Client: The target is the catalytic subunit of molybdopterin synthase from Hippea: MFDLNNELKKIKEESNKGNLGMILVHNGVVRATSKNGKPIKQMIVSYDEKKLDELIERINALDYIEKSIIWINKGKLNIGDDIMYVIMAGNRRKDLLPLFEQTIETIKNEIVKEAEE
The starting antibody Fv is: VH: EVQLQESGPSLVKPSQTLSLTCSVTGDSRSIRYWSWIRKFPGNKLEYMGYISYSGSTNYHPSLKSRISITRDTSKNQHYLQLSSVTTEDTATYYCANLDNAYWGEGTLVTVSA VL: DIVLTQSPATLSVTPGDSVSLSCRASQSVGLFLHWYQQKSHESPRLLIKYAKVLESGIPSRFSGSGSGTDFTLSINSVETEDFGMYFCQQLTLYSATFGGGTKLEIK

Computed backbone of the complex, before any changes:
Amino acid sequence: MFDLNNELKKIKEESNKGNLGMILVHNGVVRATSKNGKPIKQMIVSYDEKKLDELIERINALDYIEKSIIWINKGKLNIGDDIMYVIMAGNRRKDLLPLFEQTIETIKNEIVKEAEE
Amino acid sequence: EVQLQESGPSLVKPSQTLSLTCSVTGDSRSIRYWSWIRKFPGNKLEYMGYISYSGSTNYHPSLKSRISITRDTSKNQHYLQLSSVTTEDTATYYCANLDNAYWGEGTLVTVSA
Amino acid sequence: DIVLTQSPATLSVTPGDSVSLSCRASQSVGLFLHWYQQKSHESPRLLIKYAKVLESGIPSRFSGSGSGTDFTLSINSVETEDFGMYFCQQLTLYSATFGGGTKLEIK
Repeated sequence: MFDLNNELKKIKEESNKGNLGMILVHNGVVRATSKNGKPIKQMIVSYDEKKLDELIERINALDYIEKSIIWINKGKLNIGDDIMYVIMAGNRRKDLLPLFEQTIETIKNEIVKEAEE
Repeated sequence: EVQLQESGPSLVKPSQTLSLTCSVTGDSRSIRYWSWIRKFPGNKLEYMGYISYSGSTNYHPSLKSRISITRDTSKNQHYLQLSSVTTEDTATYYCANLDNAYWGEGTLVTVSA
Repeated sequence: DIVLTQSPATLSVTPGDSVSLSCRASQSVGLFLHWYQQKSHESPRLLIKYAKVLESGIPSRFSGSGSGTDFTLSINSVETEDFGMYFCQQLTLYSATFGGGTKLEIK
């Protein structure tokens, strides 16, 4: 089980406080309906572990990133269950927001597979 | 500050293998991806490929049969090999980390008989 | 493969003019489009990341706009130091592509 509060505390405690200006959090959650309005009963989630590890490594190597964490809830998920957390900590909003958007798009399009039922 | 420097021969004969070294200095501990890019005499840039810290590579499809990118992490060096060169491979070769936009100074390689 | 088409190929201007350079992608790249400047005998220099974000140290006369397939680099009041090549670049975590470039030259 992913513990968001604990991870946020660790980032703040372990960082150089002069260089940590913001933390962005994306929490994907299983919706009750698809984008077509069709009810969803379950979602099956899988992901490419090697691609995810490479993505995390590249993001953490950026000079404006303090720390990034990506967790994906693999398996059968019910409505309201967490699909993923993407945490990105760094200094400035202008650098982080575009990367954050790109990262989420990369995860959804190239790493994660979701099957709604 | 991270610094990248290309080195190798400036002249290579057709059909030979072009071999270049990228030396990385400075605070490079977080940099895990290294790319090679070349600029042709007509000012066209071509991305050639990358190598990750784990040794995973990705090459441009047009070069896939002739290119090899390797590394020696203990020396902070990365290597480009391009086999069976022709005069069309004459270019300035750059090593780079494209994620952080760090570029070497570039080295001109001329392929000539 | 994604193809980036830059236009015009050459743009001749007088210092003080304002100009726009175009980059068109063969398929949508969202905001994952970057702009570089390269002067003679220099390495490429990043100007704009993610279509619109000015890189630190780059003069505010440079700006970027667009998303998806159509992107523009604008230079407000060109200075003599701005002449050179301009490239758009699509960068994913697994590949990169450069446009053919626009040469900005003095009239």

Where does it sit?

Consultant: Across two helical stretches of the target, Lys50 to Ala61 and Lys94 to Ile111, and the loop around Asp63. Numbering is sequential along each chain, and residues given no antibody chain are the target's. All structures and changes in binding here are predictions, not measurements.

Client: Take heavy-chain S56H and D99W with light-chain K49N and L93M. Heavy-chain Ser56 hydrogen-bonds to Glu54, and heavy-chain Asp99 pairs with Arg58 and touches Leu62. Light-chain Lys49 pairs with Asp95, while light-chain Leu93 contacts Leu55, Arg58 and Thr106.

Consultant: Predicted affinity is far lower, and no reliable pose emerges. Losing two salt bridges may explain it, but no edit is isolated.

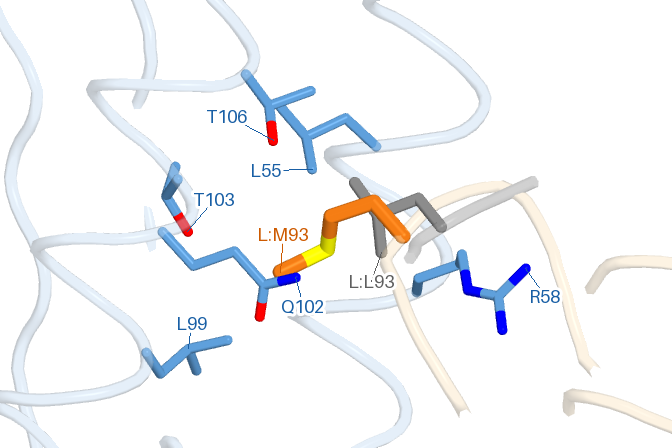
Light-chain L93M near Leu55, Arg58 and Thr106, with the old side chain gray, the new one orange and target residues blue. Only one of the repeated predictions is pictured each time, with dashes for its possible hydrogen bonds; some don't hold up in repeat predictions, and the text doesn't count them.

Client: What about heavy-chain Y33F alone? The tyrosine lies against Arg58.

Consultant: It scores below the incumbent, still the starting design. The pose is too uncertain to show why the hydroxyl might matter here.

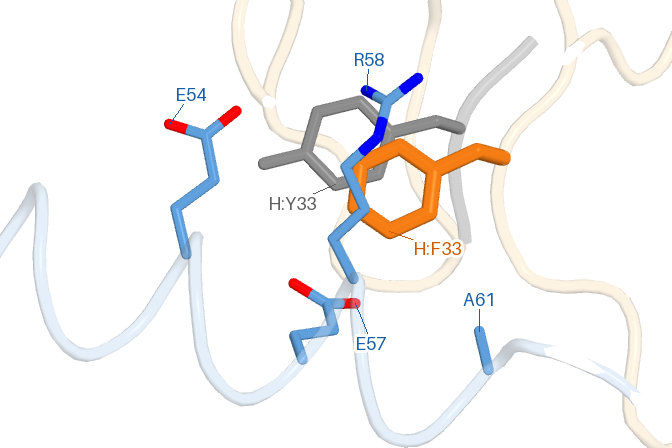
Heavy-chain Y33F with Glu54, Glu57, Arg58 and Ala61.

Client: And heavy-chain I31S, where the isoleucine makes no lasting contact?

Consultant: It comes out ahead in the prediction and becomes the incumbent. The serine only grazes Glu57 and Ala61, but heavy-chain Arg29 and Arg32 gain hydrogen bonds to the backbone of Asn60 to Leu62, while heavy-chain Ser56 loses its bond to Glu54. Removing the isoleucine may let the loop settle differently.

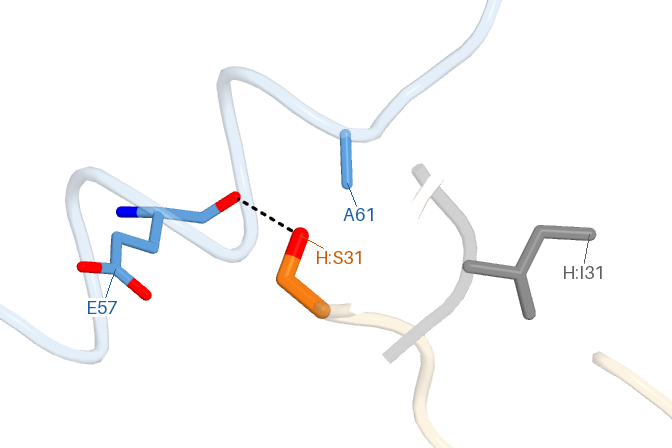
Heavy-chain I31S by Glu57 and Ala61, with the old binder overlaid on the new pose.

Client: How does heavy-chain D99W do alone? The aspartate pairs with Arg58 and touches Leu62.

Consultant: It is predicted to be deleterious, with no dependable pose. A bulky neutral ring cannot form that salt bridge, which is the likely cost.

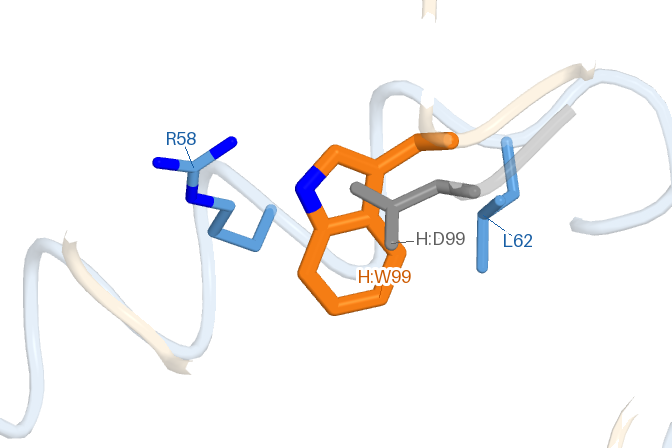
Heavy-chain D99W with Arg58 and Leu62.

Client: Consider heavy-chain S31D and Y33R with light-chain F32S and Y94L. In order, the old residues graze Glu57 and Ala61, touch Arg58, touch Gln102, and contact Thr106 and Glu110.

Consultant: Together they are predicted to be neutral, so the incumbent stays. Heavy-chain Asp31 meets Ala61, heavy-chain Arg33 and light-chain Ser32 keep their predecessors' partners, and light-chain Leu94 merely brushes Glu54. New backbone hydrogen bonds from the light chain to Gln102 and Arg58 may offset the losses.

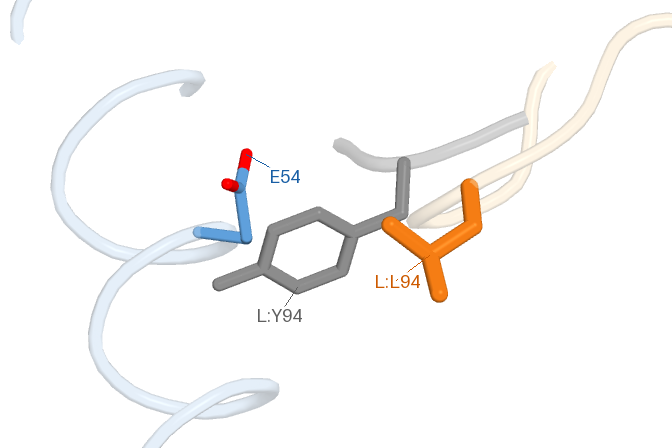
Light-chain Y94L by Glu54, with the old binder overlaid on the new pose.

Client: What of heavy-chain S31P? That serine skims Glu57 and Ala61.

Consultant: Predicted affinity is about the same. Proline makes no steady contact, suggesting that the serine's benefit owes little to its hydroxyl.

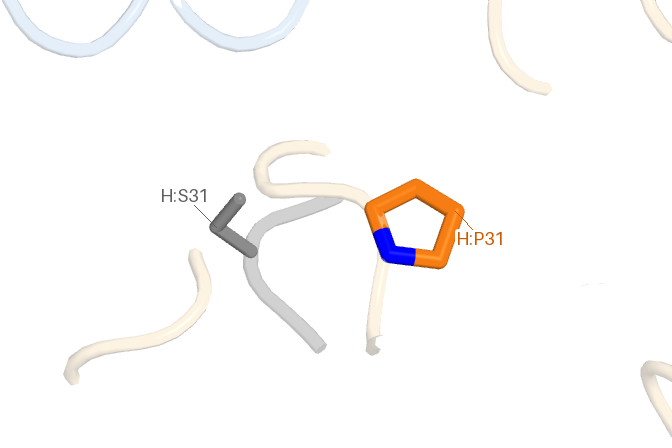
Heavy-chain S31P, with the old binder overlaid on the new pose and no target residue close enough to draw.

Client: And light-chain F32H, where the ring rests on Gln102?

Consultant: It scores level with the incumbent. Histidine keeps that contact and adds a hydrogen bond to Gln102, which may only repay the cost of shedding water.

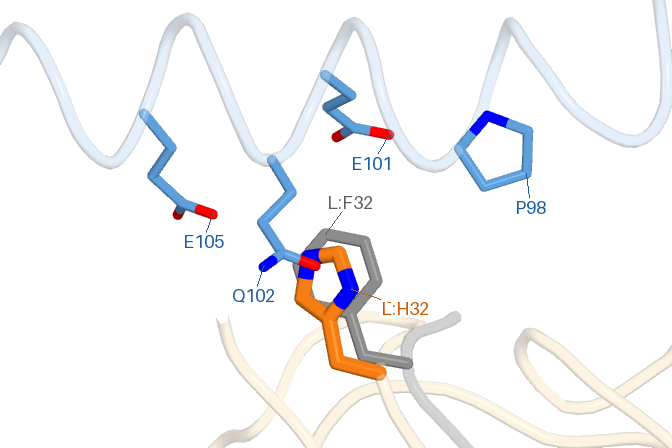
Light-chain F32H with Pro98, Glu101, Gln102 and Glu105.

Client: Take heavy-chain Y33E and Y53K with light-chain F32L and L93Q. The heavy-chain tyrosines touch Arg58 and hydrogen-bond to Glu57, respectively. Light-chain Phe32 meets Gln102, and light-chain Leu93 meets Leu55, Arg58 and Gln102.

Consultant: The prediction shows no real change, though the pose shifts. Heavy-chain Glu33 pairs with Arg58, and heavy-chain Lys53 finds no partner. Light-chain Leu32 moves to Arg58, while light-chain Gln93 keeps only its backbone hydrogen bond there. The new salt bridge perhaps balances lost packing.

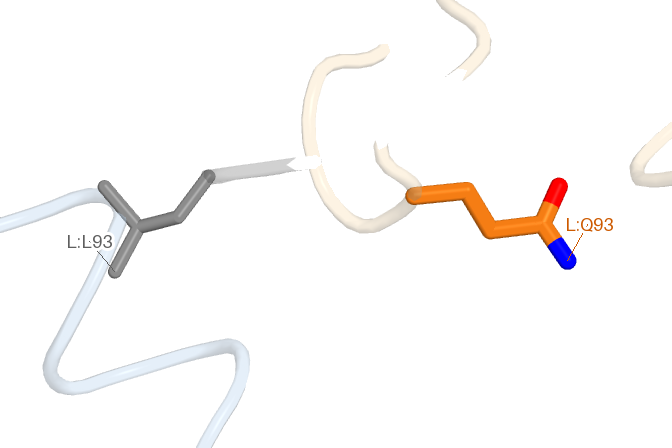
Light-chain L93Q, with the old binder overlaid on the new pose and no target residue within drawing range.

Client: What about light-chain L93F? The leucine touches Leu55, Arg58 and Gln102, and its backbone hydrogen-bonds to Arg58.

Consultant: Predicted affinity is far higher, and this is the new incumbent. Phenylalanine keeps all those contacts and adds Ile59 and Thr106. The larger ring probably fills the partly hydrophobic groove between the helices more completely.

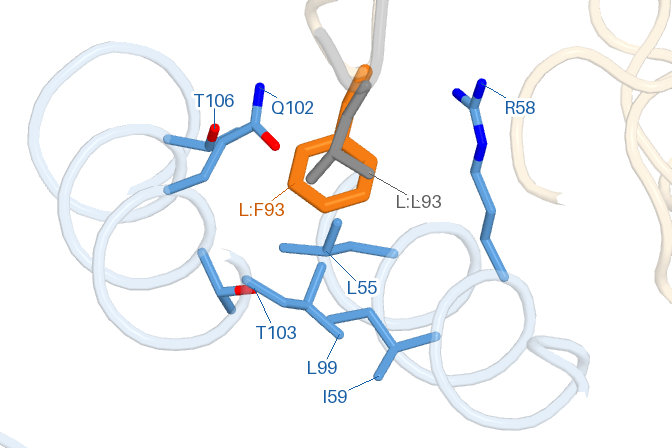
Light-chain L93F among Leu55, Arg58, Ile59, Gln102 and Thr106.

Client: Now heavy-chain Y33F and S54D with light-chain G30K and S95T. Heavy-chain Tyr33 touches Arg58, heavy-chain Ser54 hydrogen-bonds to Glu54, and neither light-chain residue has a steady contact.

Consultant: The set scores above the incumbent, and all four edits carry forward. Heavy-chain Phe33 spans Glu54, Glu57 and Arg58. Heavy-chain Asp54 pairs with Lys50, despite the like charge of Glu54 nearby. Light-chain Lys30 pairs with Glu105, and light-chain Thr95 stays clear. The new salt bridges plausibly help, but credit cannot be divided. Heavy-chain Y33F fell behind alone earlier, so its effect may depend on context.

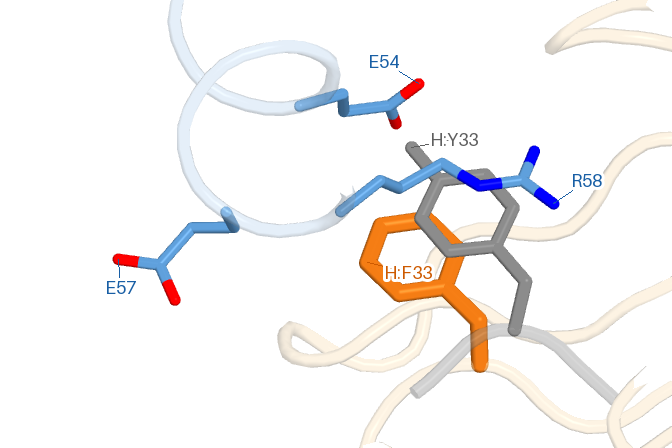
Heavy-chain Y33F with Glu54, Glu57 and Arg58.

Client: How about heavy-chain R29S, S52W, Y53T and Y102W? In order, the old residues contact Ala61 and the Ile65 backbone, brush Glu54, lie against Glu54 and Glu57, and hydrogen-bond to Asp63.

Consultant: That comes out behind in the prediction. On the heavy chain, Trp52 reaches Glu54 and Glu57, but Ser29 just skims Ala61, and Thr53 and Trp102 lose contact. Heavy-chain Asn100 also lets go of Ala61 to Asp63, so a looser hold on that loop may be responsible.

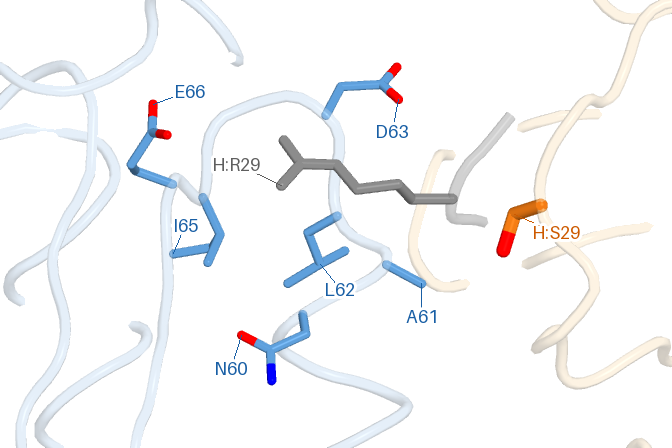
Heavy-chain R29S beside target residues Asn60 to Asp63, Ile65 and Glu66.

Client: And heavy-chain Y102A alone, replacing the tyrosine bonded to Asp63?

Consultant: Predicted affinity is lower. Alanine makes no contact, and heavy-chain Asn100 again loses its hold. Since tryptophan showed the same pattern, the tyrosine's hydroxyl probably helps anchor its neighbour too.

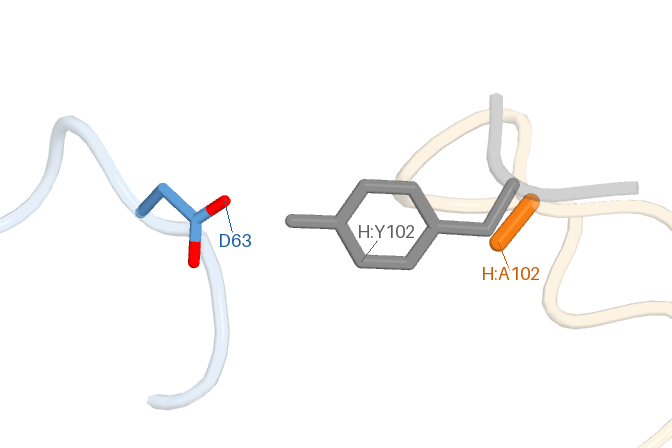
Heavy-chain Y102A with Asp63.

Client: Consider heavy-chain S30T and Y53N with light-chain T92Y and F93A. Heavy-chain Ser30 grazes Ala61, and heavy-chain Tyr53 meets Glu54 and Glu57. Light-chain Thr92 grazes Gln102, and light-chain Phe93 fills the groove.

Consultant: It scores far below the incumbent, in a different pose. Heavy-chain Asn53 and light-chain Ala93 touch nothing steadily, heavy-chain Thr30 makes only glancing contacts, and light-chain Tyr92 takes up Arg58. Losing the ring from the groove is a likely cause, though not isolated.

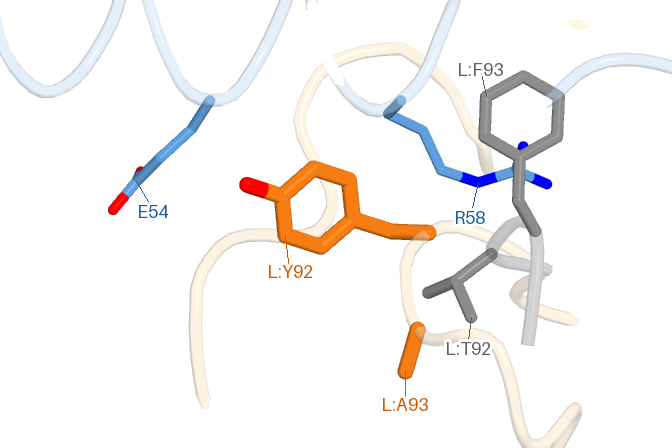
Light-chain F93A and T92Y by Glu54 and Arg58, with the old binder overlaid on the new pose.

Client: What about heavy-chain R29W? The arginine touches Ala61 and hydrogen-bonds to the Ile65 backbone.

Consultant: It is predicted to be neutral. Tryptophan makes no lasting contact, so the arginine's contacts seem dispensable.

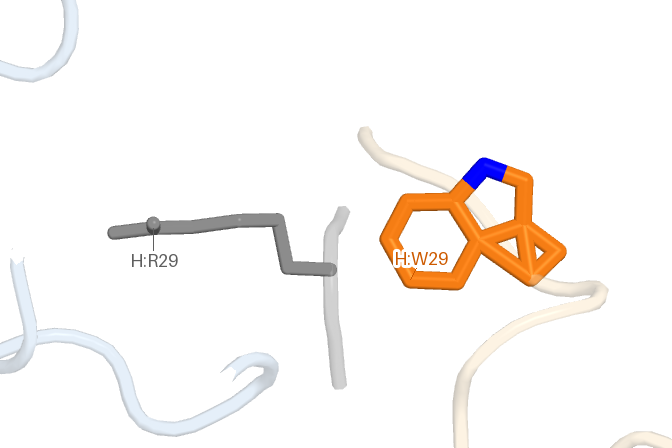
Heavy-chain R29W, with the old binder overlaid on the new pose and no target residue near enough to draw.

Client: And light-chain F32Y, where the ring lies against Glu101 and Gln102?

Consultant: Predicted affinity hardly moves. Tyrosine keeps Gln102 and trades Glu101 for a hydrogen bond to Glu105. As with histidine, an added polar contact here seems to buy little.

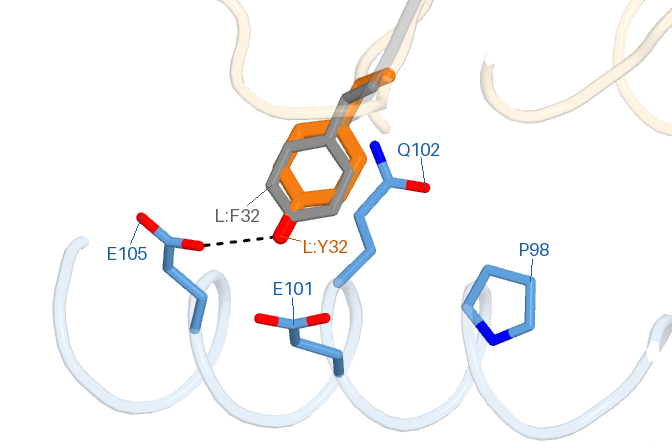
Light-chain F32Y with Pro98, Glu101, Gln102 and Glu105.

Client: Take heavy-chain F33Y and S52N with light-chain L31I and F93A. Heavy-chain Phe33 spans Glu54, Glu57 and Arg58, and heavy-chain Ser52 brushes Glu54. Light-chain Leu31 has no steady contact, and light-chain Phe93 occupies the groove.

Consultant: The set comes out far behind in the prediction. Heavy-chain Tyr33 keeps only Arg58, heavy-chain Asn52 has no partner, and light-chain Ile31 gains Pro98 and Gln102. Light-chain Ala93 retains just the backbone bond to Arg58. Both trials with that alanine fall sharply, which points to the missing ring, though other edits accompany it.

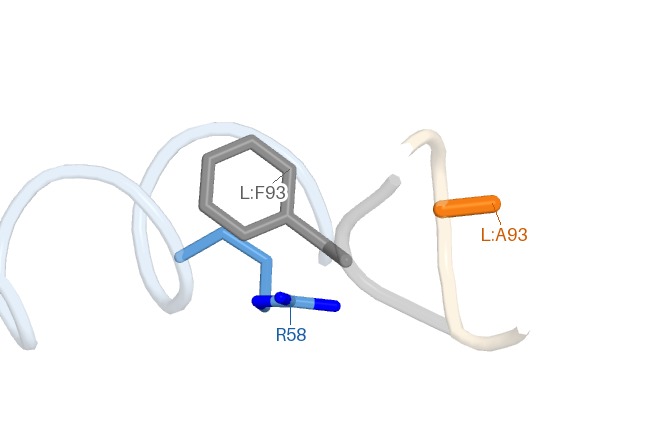
Light-chain F93A by Arg58, with the old binder overlaid on the new pose.

Client: Which design is best overall?

Consultant: The incumbent, carrying heavy-chain I31S, Y33F and S54D and light-chain G30K, L93F and S95T. Its predicted affinity is far higher than the start's, and its interface is modelled with confidence: VH: EVQLQESGPSLVKPSQTLSLTCSVTGDSRSSRFWSWIRKFPGNKLEYMGYISYDGSTNYHPSLKSRISITRDTSKNQHYLQLSSVTTEDTATYYCANLDNAYWGEGTLVTVSA VL: DIVLTQSPATLSVTPGDSVSLSCRASQSVKLFLHWYQQKSHESPRLLIKYAKVLESGIPSRFSGSGSGTDFTLSINSVETEDFGMYFCQQLTFYTATFGGGTKLEIK

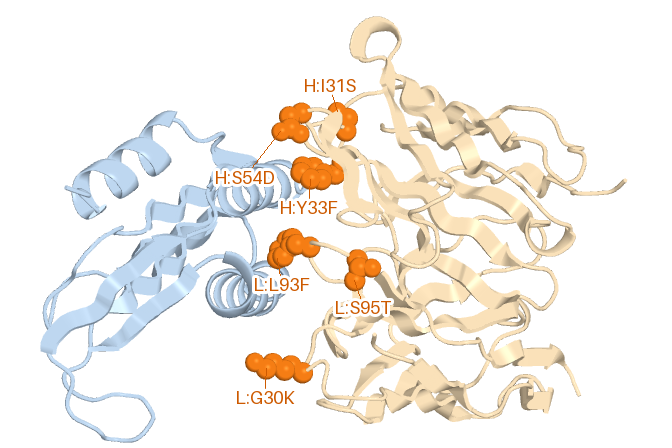
The final complex, with the target pale blue, the binder pale orange and side chains that differ from the start as orange spheres.

Client: So what does this target want?

Consultant: Above all, the predictions favor phenylalanine at light-chain 93, in the groove lined by Leu55, Arg58, Ile59, Gln102 and Thr106. They favor heavy-chain Asp99 opposite Arg58, heavy-chain Tyr102 with Asn100 holding the Asp63 loop, and serine or proline over isoleucine at heavy-chain 31. Heavy-chain Phe33 and Asp54 and light-chain Lys30 and Thr95 are supported only as a group, in which the two charges complement Lys50 and Glu105. Heavy-chain 29 and light-chain 32 appear tolerant. The predictions argue against alanine at light-chain 93, tryptophan at heavy-chain 99, and giving up the tyrosine at heavy-chain 102.